A tryptophan on a helix of a bacterial polymerase beta nucleotidyltransferase domain-containing protein lay at the centre of this binding site. Its partner was a 75-residue minibinder with two helices facing the target. All structures and binding changes described here came from computation, not experiment.

Target sequence: MIDIINRTLADFPEVRFCTLFGSAAQGRLTAHSDIDIAVAAQRKLTPEYKVRLSHTLSSALKREVDLVDLQEVSGLILEQALCKAVIVKNDDHELYARLLKRLWYNQSDMMPYVKQILEQRSSNWLQ

Starting binder: SPLPGETPEQQARREALLERARILFEEALEKSNRLYRSILEATGGKFSQADQERLIAKADEFFAESRRVYREAFQ

Structure prediction before any mutation:
């Protein structure tokens, strides 16, 4: 599975980071389960790019793929795709560092005062 | 601004603890990033699944201190 994903991603060079999460990452796939795949490029992927990537991955894997763009998500989905996931591709350590920083900023959700200050600064840090 | 029923002394204590929690949070971000970088250096960029699990667990430990101080602000 990992090898198939990486061969497919060779045609999608903007994708520098990829994880496998959900039931596939836990070894609990069924014959009809969708494959949860998370990807990241330097910026958000266009809808057209996501459709093409999802279709190409689904064709190569012979399964429906639920594709997540890590640049578009936060909270629980970001945590699952980064923490409870198998890293399939990591070609940009700085991109991964920025994704991890966003994940760790979510720790402030239970500390509203800290979150308020961080949000004032985040326009400078998450660029 | 003060909370309902809060004295000036209680407000000063709460604000000091919130500022300390903020500082600890920013330190946890920095420590977590440094740990990531040290793992990359030690592994030559070969960041394994076990390295990911260790990084996430250690980072959570760093943030736990900030959360504890934050909770103290409201005691």
């Amino acid at each position: 599975m990992i090898d198939i994903i990486n061969r497919t991603l060779a045609d999608f060079p903007e994708v520098r980071f990829c994880t496998l999460f959900g039931s596939a990452a836990q070894g609990r796939l069924t014959a009809h389960s969708d494959i949860d795949i998370a990807v990241a490029a330097q910026r958000k992927l266009t809808p057209e790019y996501k459709v093409r990537l999802s279709h190409t991955l689904s064709s190569a894997l012979k399964r429906e793929v639920d594709l997540v763009d890590l640049q578009e998500v936060s909270g629980l989905i970001l945590e699952q795709a980064l923490c409870k996931a198998v890293i399939v591709k990591n070609d940009d350590h700085e991109l991964y560092a920025r994704l991890l920083k966003r994940l760790w900023y979510n720790q402030s959700d239970m500390m509203p005062y800290v979150k308020q200050i961080l949000e004032q600064r985040s326009s400078n840090w998450l660029q | 601004s003060p909370l309902p029923g809060e004295t000036p002394e209680q407000q000063a204590r709460r604000e000091a603890l919130l500022e300390r929690a903020r500082i600890l949070f920013e330190e946890a971000l920095e420590k977590s990033n440094r740990l990531y970088r040290s793992i990359l250096e030690a592994t030559g960029g070969k960041f394994s699944q076990a390295d990911q699990e260790r990084l996430i667990a250690k980072a959570d430990e760093f943030f736990a201190e900030s959360r504890r101080v934050y909770r103290e602000a409201f005691q």

That tryptophan, W104, was surrounded by binder residues L29 and S32 from helix 1 and L55, A59 and F63 from helix 2. Each step edited the parent sequence, meaning the best design up to that point.

## Step 1: Y36

Following Y to W at position 36, the target was predicted to be bound worse than by the parent sequence. On helix 1, the tyrosine had hydrogen-bonded to the backbone of target H93 and rested against Y96, A97 and L100. Tryptophan is larger and lacks the hydroxyl, but no reliable pose emerged to show which difference mattered.

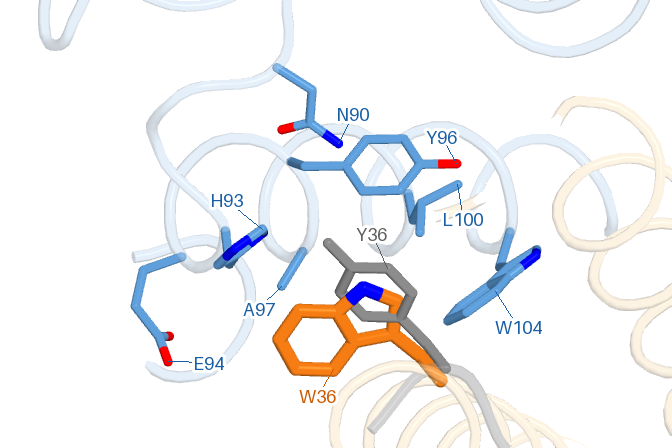
Y to W at position 36, with the old side chain gray, the new one orange and target residues including H93, Y96 and L100 blue. Only one of the repeated predictions is pictured each time, with dashes for its possible hydrogen bonds; the text follows the consensus of the predictions, so the two can differ.

## Step 2: Y70

Applied to the parent sequence, Y to R at position 70 disfavored predicted binding. This helix 2 tyrosine had lain along target M111 to V114, hydrogen-bonding to the backbone of Y113. Losing the ring may have cost that packing, although the variant could not be placed with confidence.

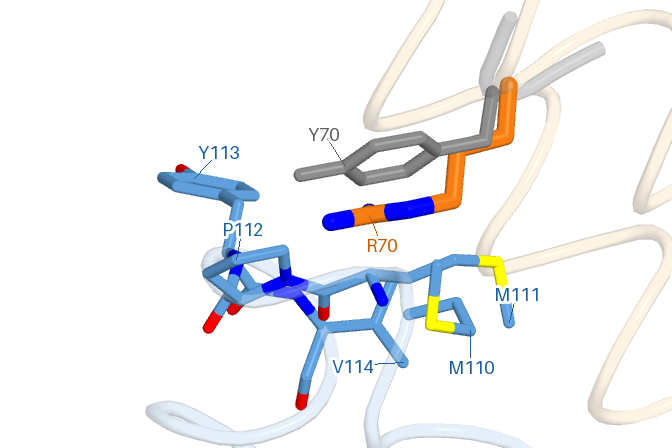
Y to R at position 70, laid onto the parent pose beside target M111, Y113 and V114.

## Step 3: F63

Once F to N at position 63 was in the sequence, computed affinity was lower. From helix 2, the phenylalanine had touched target W104 and Q107. The new pose was uncertain, but a small polar amide would probably cover the tryptophan poorly.

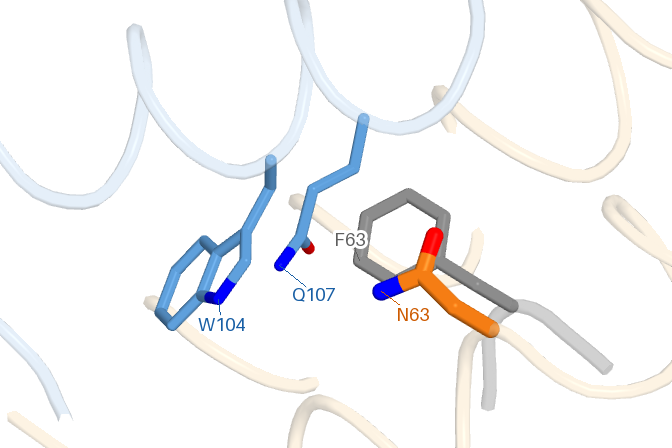
F to N at position 63, near target W104 and Q107.

## Step 4: E26

Following E to D at position 26, the target was expected to be held less well. The helix 1 glutamate had contacted target L118 and formed a salt bridge with R121. Aspartate keeps the charge on a shorter side chain, so reach may have mattered, though there was no dependable structure to check.

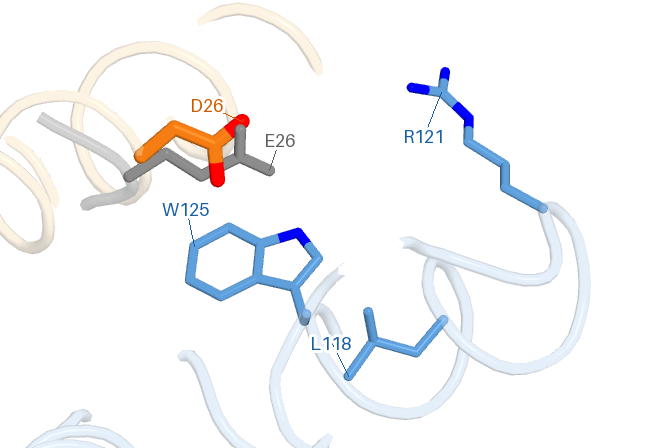
E to D at position 26, near target L118, R121 and W125.

## Step 5: Y36

Applied to the parent sequence, Y to E at position 36 worked against modelled binding. Glutamate offered no ring to set against target Y96, A97 and L100, and its own contacts were unresolved. Together with the tryptophan result, this suggested that tyrosine's particular shape and hydroxyl suited the spot.

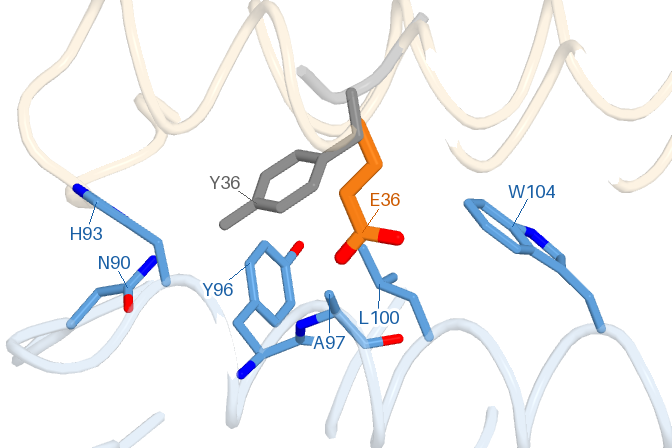
Y to E at position 36, laid onto the parent pose beside target H93, Y96 and L100.

## Step 6: S66

With S to L at position 66 in place, predicted affinity fell. The helix 2 serine had only grazed target M111. Leucine might have crowded the interface, but without a trustworthy pose the cause remained open.

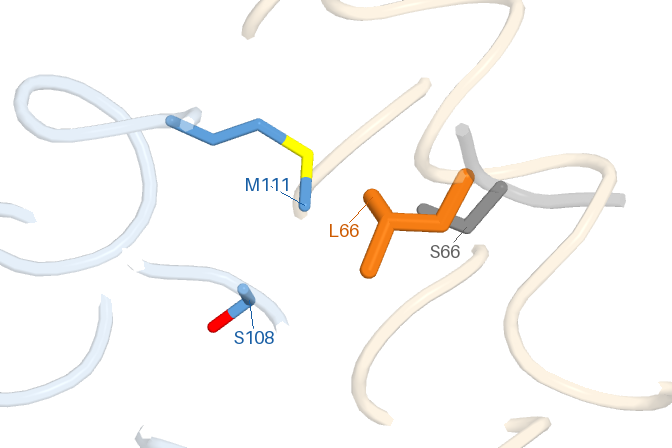
S to L at position 66, near target S108 and M111.

## Step 7: R67

After R to W at position 67, the target was predicted to be bound more weakly. The helix 2 arginine had hydrogen-bonded to target Q107 and leaned on M111. A rigid indole may have been unable to do both, though its placement was unclear.

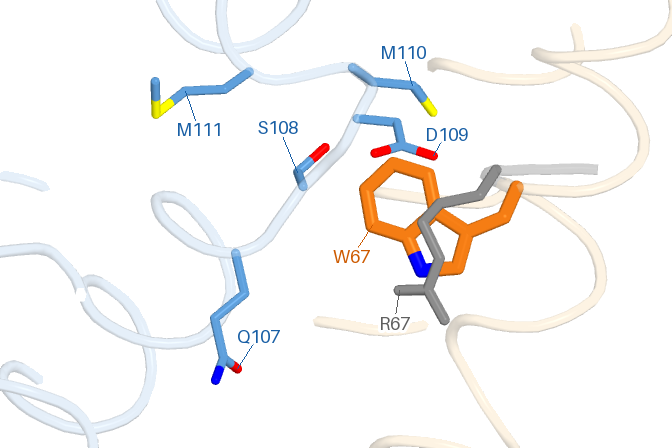
R to W at position 67, near target Q107 and M111.

## Step 8: L29

Made in the parent sequence, L to F at position 29 disfavored computed binding. The helix 1 leucine had fitted against target W104 and Y105. No convincing complex emerged, but both side chains are hydrophobic, so size or shape was the likelier problem.

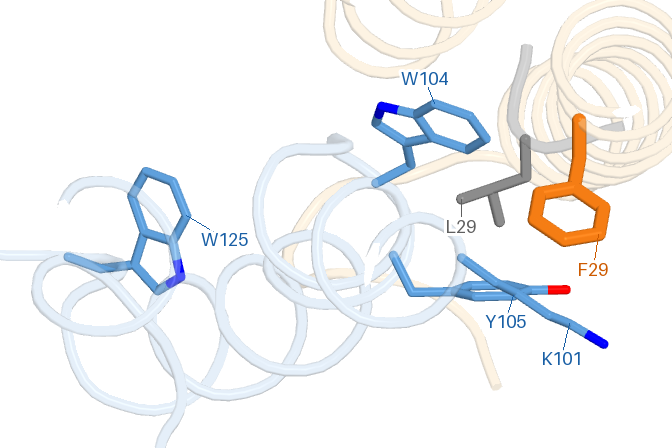
L to F at position 29, near target K101, W104 and Y105.

## Step 9: F63

Once F to D at position 63 was introduced, expected affinity dropped. Like asparagine, aspartate removed the ring that had met target W104 and Q107, and left the pose in doubt. Both results pointed to a preference for a large nonpolar group here. The starting binder remained the parent sequence.

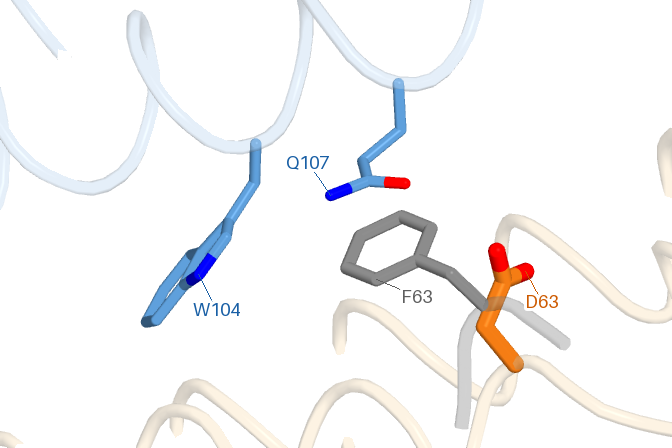
F to D at position 63, laid onto the parent pose beside target W104 and Q107.

## Step 10: N33

Following N to L at position 33, the target was predicted to be bound far better. The helix 1 asparagine had only brushed target A97 and W104, whereas leucine settled against K101 and W104. Elsewhere, binder E19 gained a salt bridge with target R121, and binder R67 lost its hydrogen bond to target Q107.

Leucine suits both an indole face and the carbon stem of a lysine, and it is a much better helix former than asparagine. Either property could have contributed. The edit was carried forward.

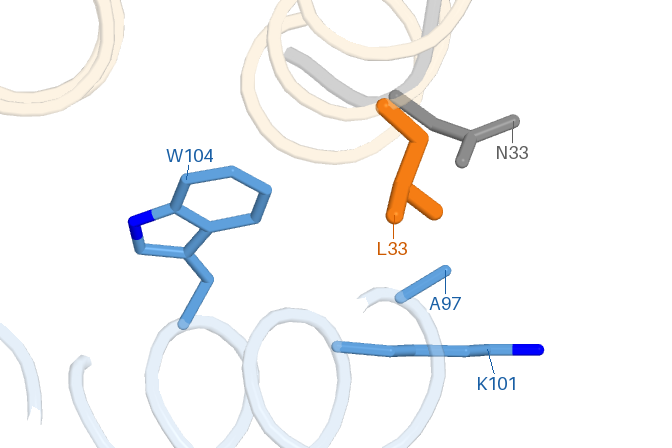
N to L at position 33, near target A97, K101 and W104.

## Step 11: Y70

Applied to the new parent sequence, Y to R at position 70 favored predicted binding. Contacts with target M111, Y113 and V114 gave way to a salt bridge with the acidic D109. The binder shifted: its F25 reached target W104, while its L18, E19 and R22 lost contacts with target Y113, R121 and I117, respectively.

The same edit had fared worse in step 2, when binder position 33 was still asparagine, so its effect depended on the surrounding sequence. Perhaps L33 steadied the centre enough to permit the shift. R70 was kept.

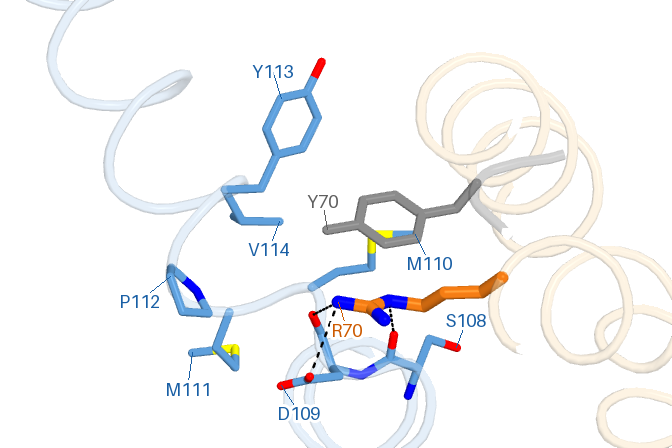
Y to R at position 70, near target D109, M111, Y113 and V114.

## Step 12: L33

With L to Y at position 33 in the sequence, modelled affinity was lower. Tyrosine gave up target K101 and W104 to touch A97 and hydrogen-bond to E94, which also gained a salt bridge from binder R37. Polar contacts compete with water, and these may not have repaid the cost of accommodating a bulky ring.

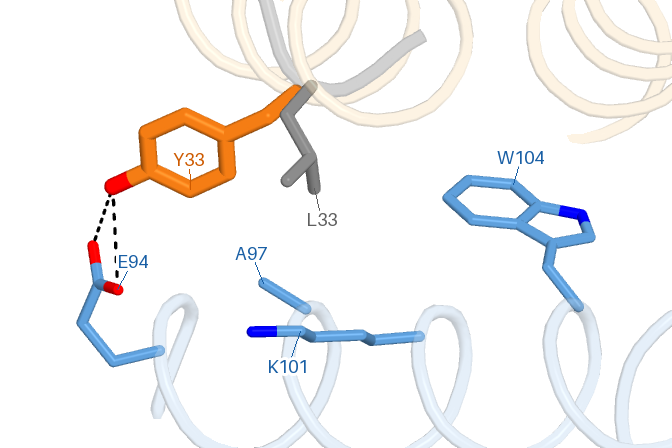
L to Y at position 33, near target E94, A97, K101 and W104.

## Step 13: Q52

After Q to W at position 52, the target was expected to be bound far worse. The helix 2 glutamine had hydrogen-bonded to the backbone of target L82 and contacted I87. Tryptophan touched both and hydrogen-bonded to target Y96, but the backbone bond disappeared, and binder F47 lost its hold on target I87 and Y96. The large indole seemed to have displaced a useful neighbor.

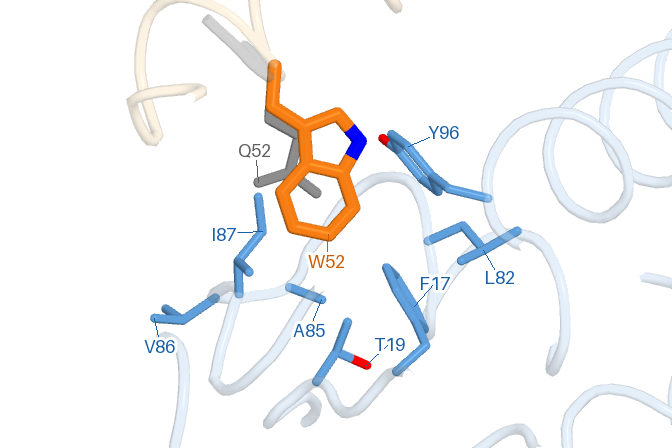
Q to W at position 52, near target L82, I87 and Y96.

## Step 14: F25

Introduced into the parent sequence, F to Y at position 25 disfavored computed binding. This helix 1 ring kept target Y105 and S108 but exchanged W104 for M110. Binder E26 and L29 also lost their contacts with target Y105. The added hydroxyl apparently disturbed the packing around the two target aromatics.

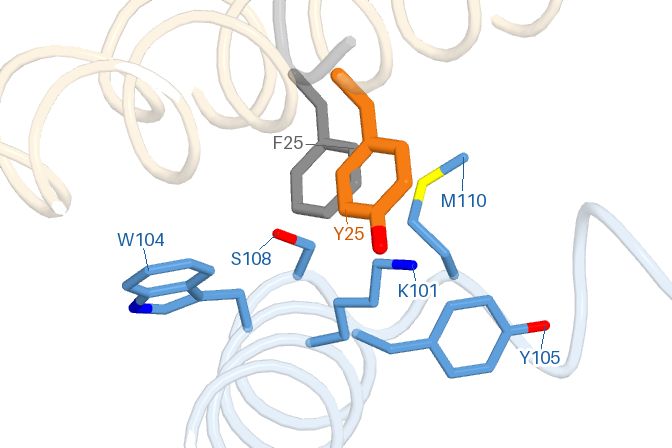
F to Y at position 25, near target W104, Y105, S108 and M110.

## Step 15: R70

Once R to A at position 70 was present, predicted affinity declined. Small, uncharged alanine lost the salt bridge to target D109 and made no lasting contact of its own. Binder F74 picked up target Y113, seemingly too little to compensate.

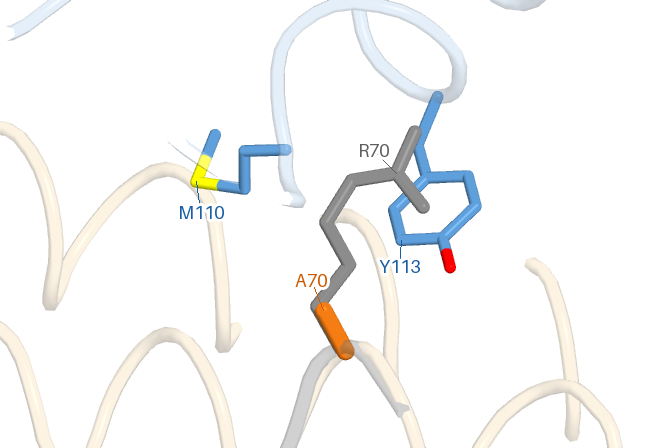
R to A at position 70, with the old binder laid onto the new pose near target M110 and Y113.

## Step 16: Q52

Following Q to H at position 52, the target was predicted to be bound better. Histidine preserved the backbone hydrogen bond to target L82 and the contact with I87, while adding packing and a hydrogen bond to Y96. Among other changes, binder Q49 gained target V86, and binder F47 lost target I87 but kept Y96. Unlike tryptophan, the compact polar ring appeared to add contacts without sacrificing the backbone bond. The edit was retained.

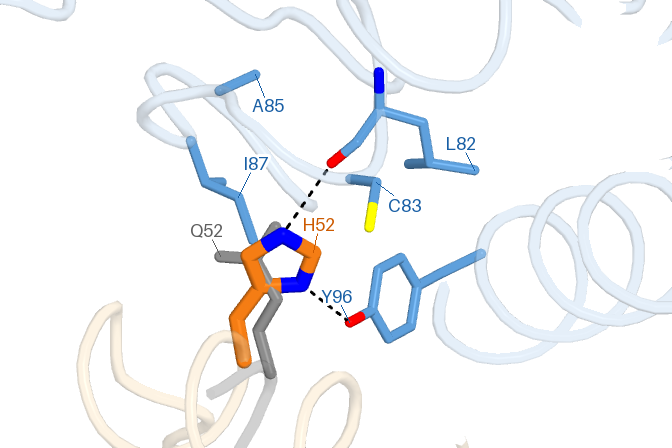
Q to H at position 52, near target L82, I87 and Y96.

## Step 17: L33

Applied to the parent sequence, L to E at position 33 was roughly neutral for predicted binding. Glutamate lost leucine's contacts with target K101 and W104 and formed no persistent replacement, although binder L55 gained contact with W104.

Direct packing therefore could not be the whole explanation at position 33. Leucine and glutamate both favor helices more than asparagine or tyrosine do, so helix stability was a possible reading of all the variants. L33 stayed.

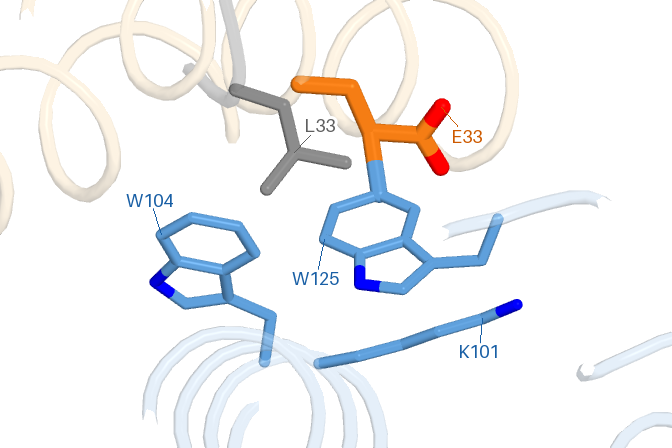
L to E at position 33, near target K101 and W104.

## What the target wanted

The best design combined N to L at position 33, Y to R at position 70 and Q to H at position 52, and was predicted to bind far better than the start.

Final binder: SPLPGETPEQQARREALLERARILFEEALEKSLRLYRSILEATGGKFSQADHERLIAKADEFFAESRRVRREAFQ

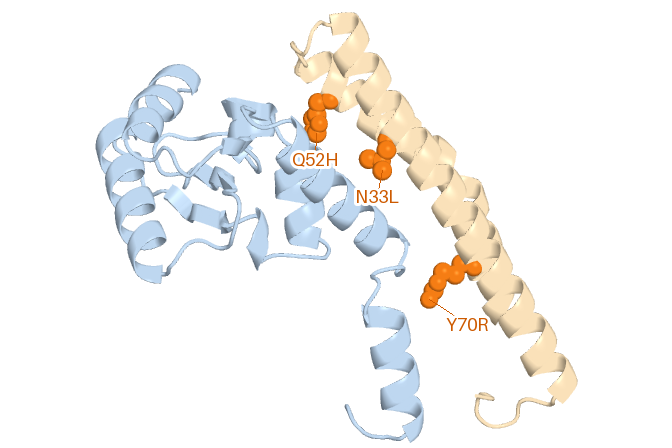
The final complex, with the target pale blue, the binder pale orange and side chains that differ from the start as orange spheres.

The predictions favored a largely nonpolar collar around target W104, built from binder F25, L29, S32, L33, A59 and F63. Position 33 accepted either of the good helix formers tried, leucine and glutamate. On one flank, they favored tyrosine at binder position 36 and histidine at 52, each pairing a hydrogen bond to the target backbone with ring packing against target Y96. On the other, they favored arginine at binder position 70 once L33 was present, though in the final model it lay against target D109 without a clear salt bridge.

The binder edits that the predictions disfavored were larger aromatics at 25, 29, 33, 36 and especially 52, non-aromatic polar replacements at 36 or 63, and alanine at 70. In the starting sequence, they also disfavored a shorter acid at 26, leucine at 66 and tryptophan at 67. Across the site, the models preferred a close fit to added bulk.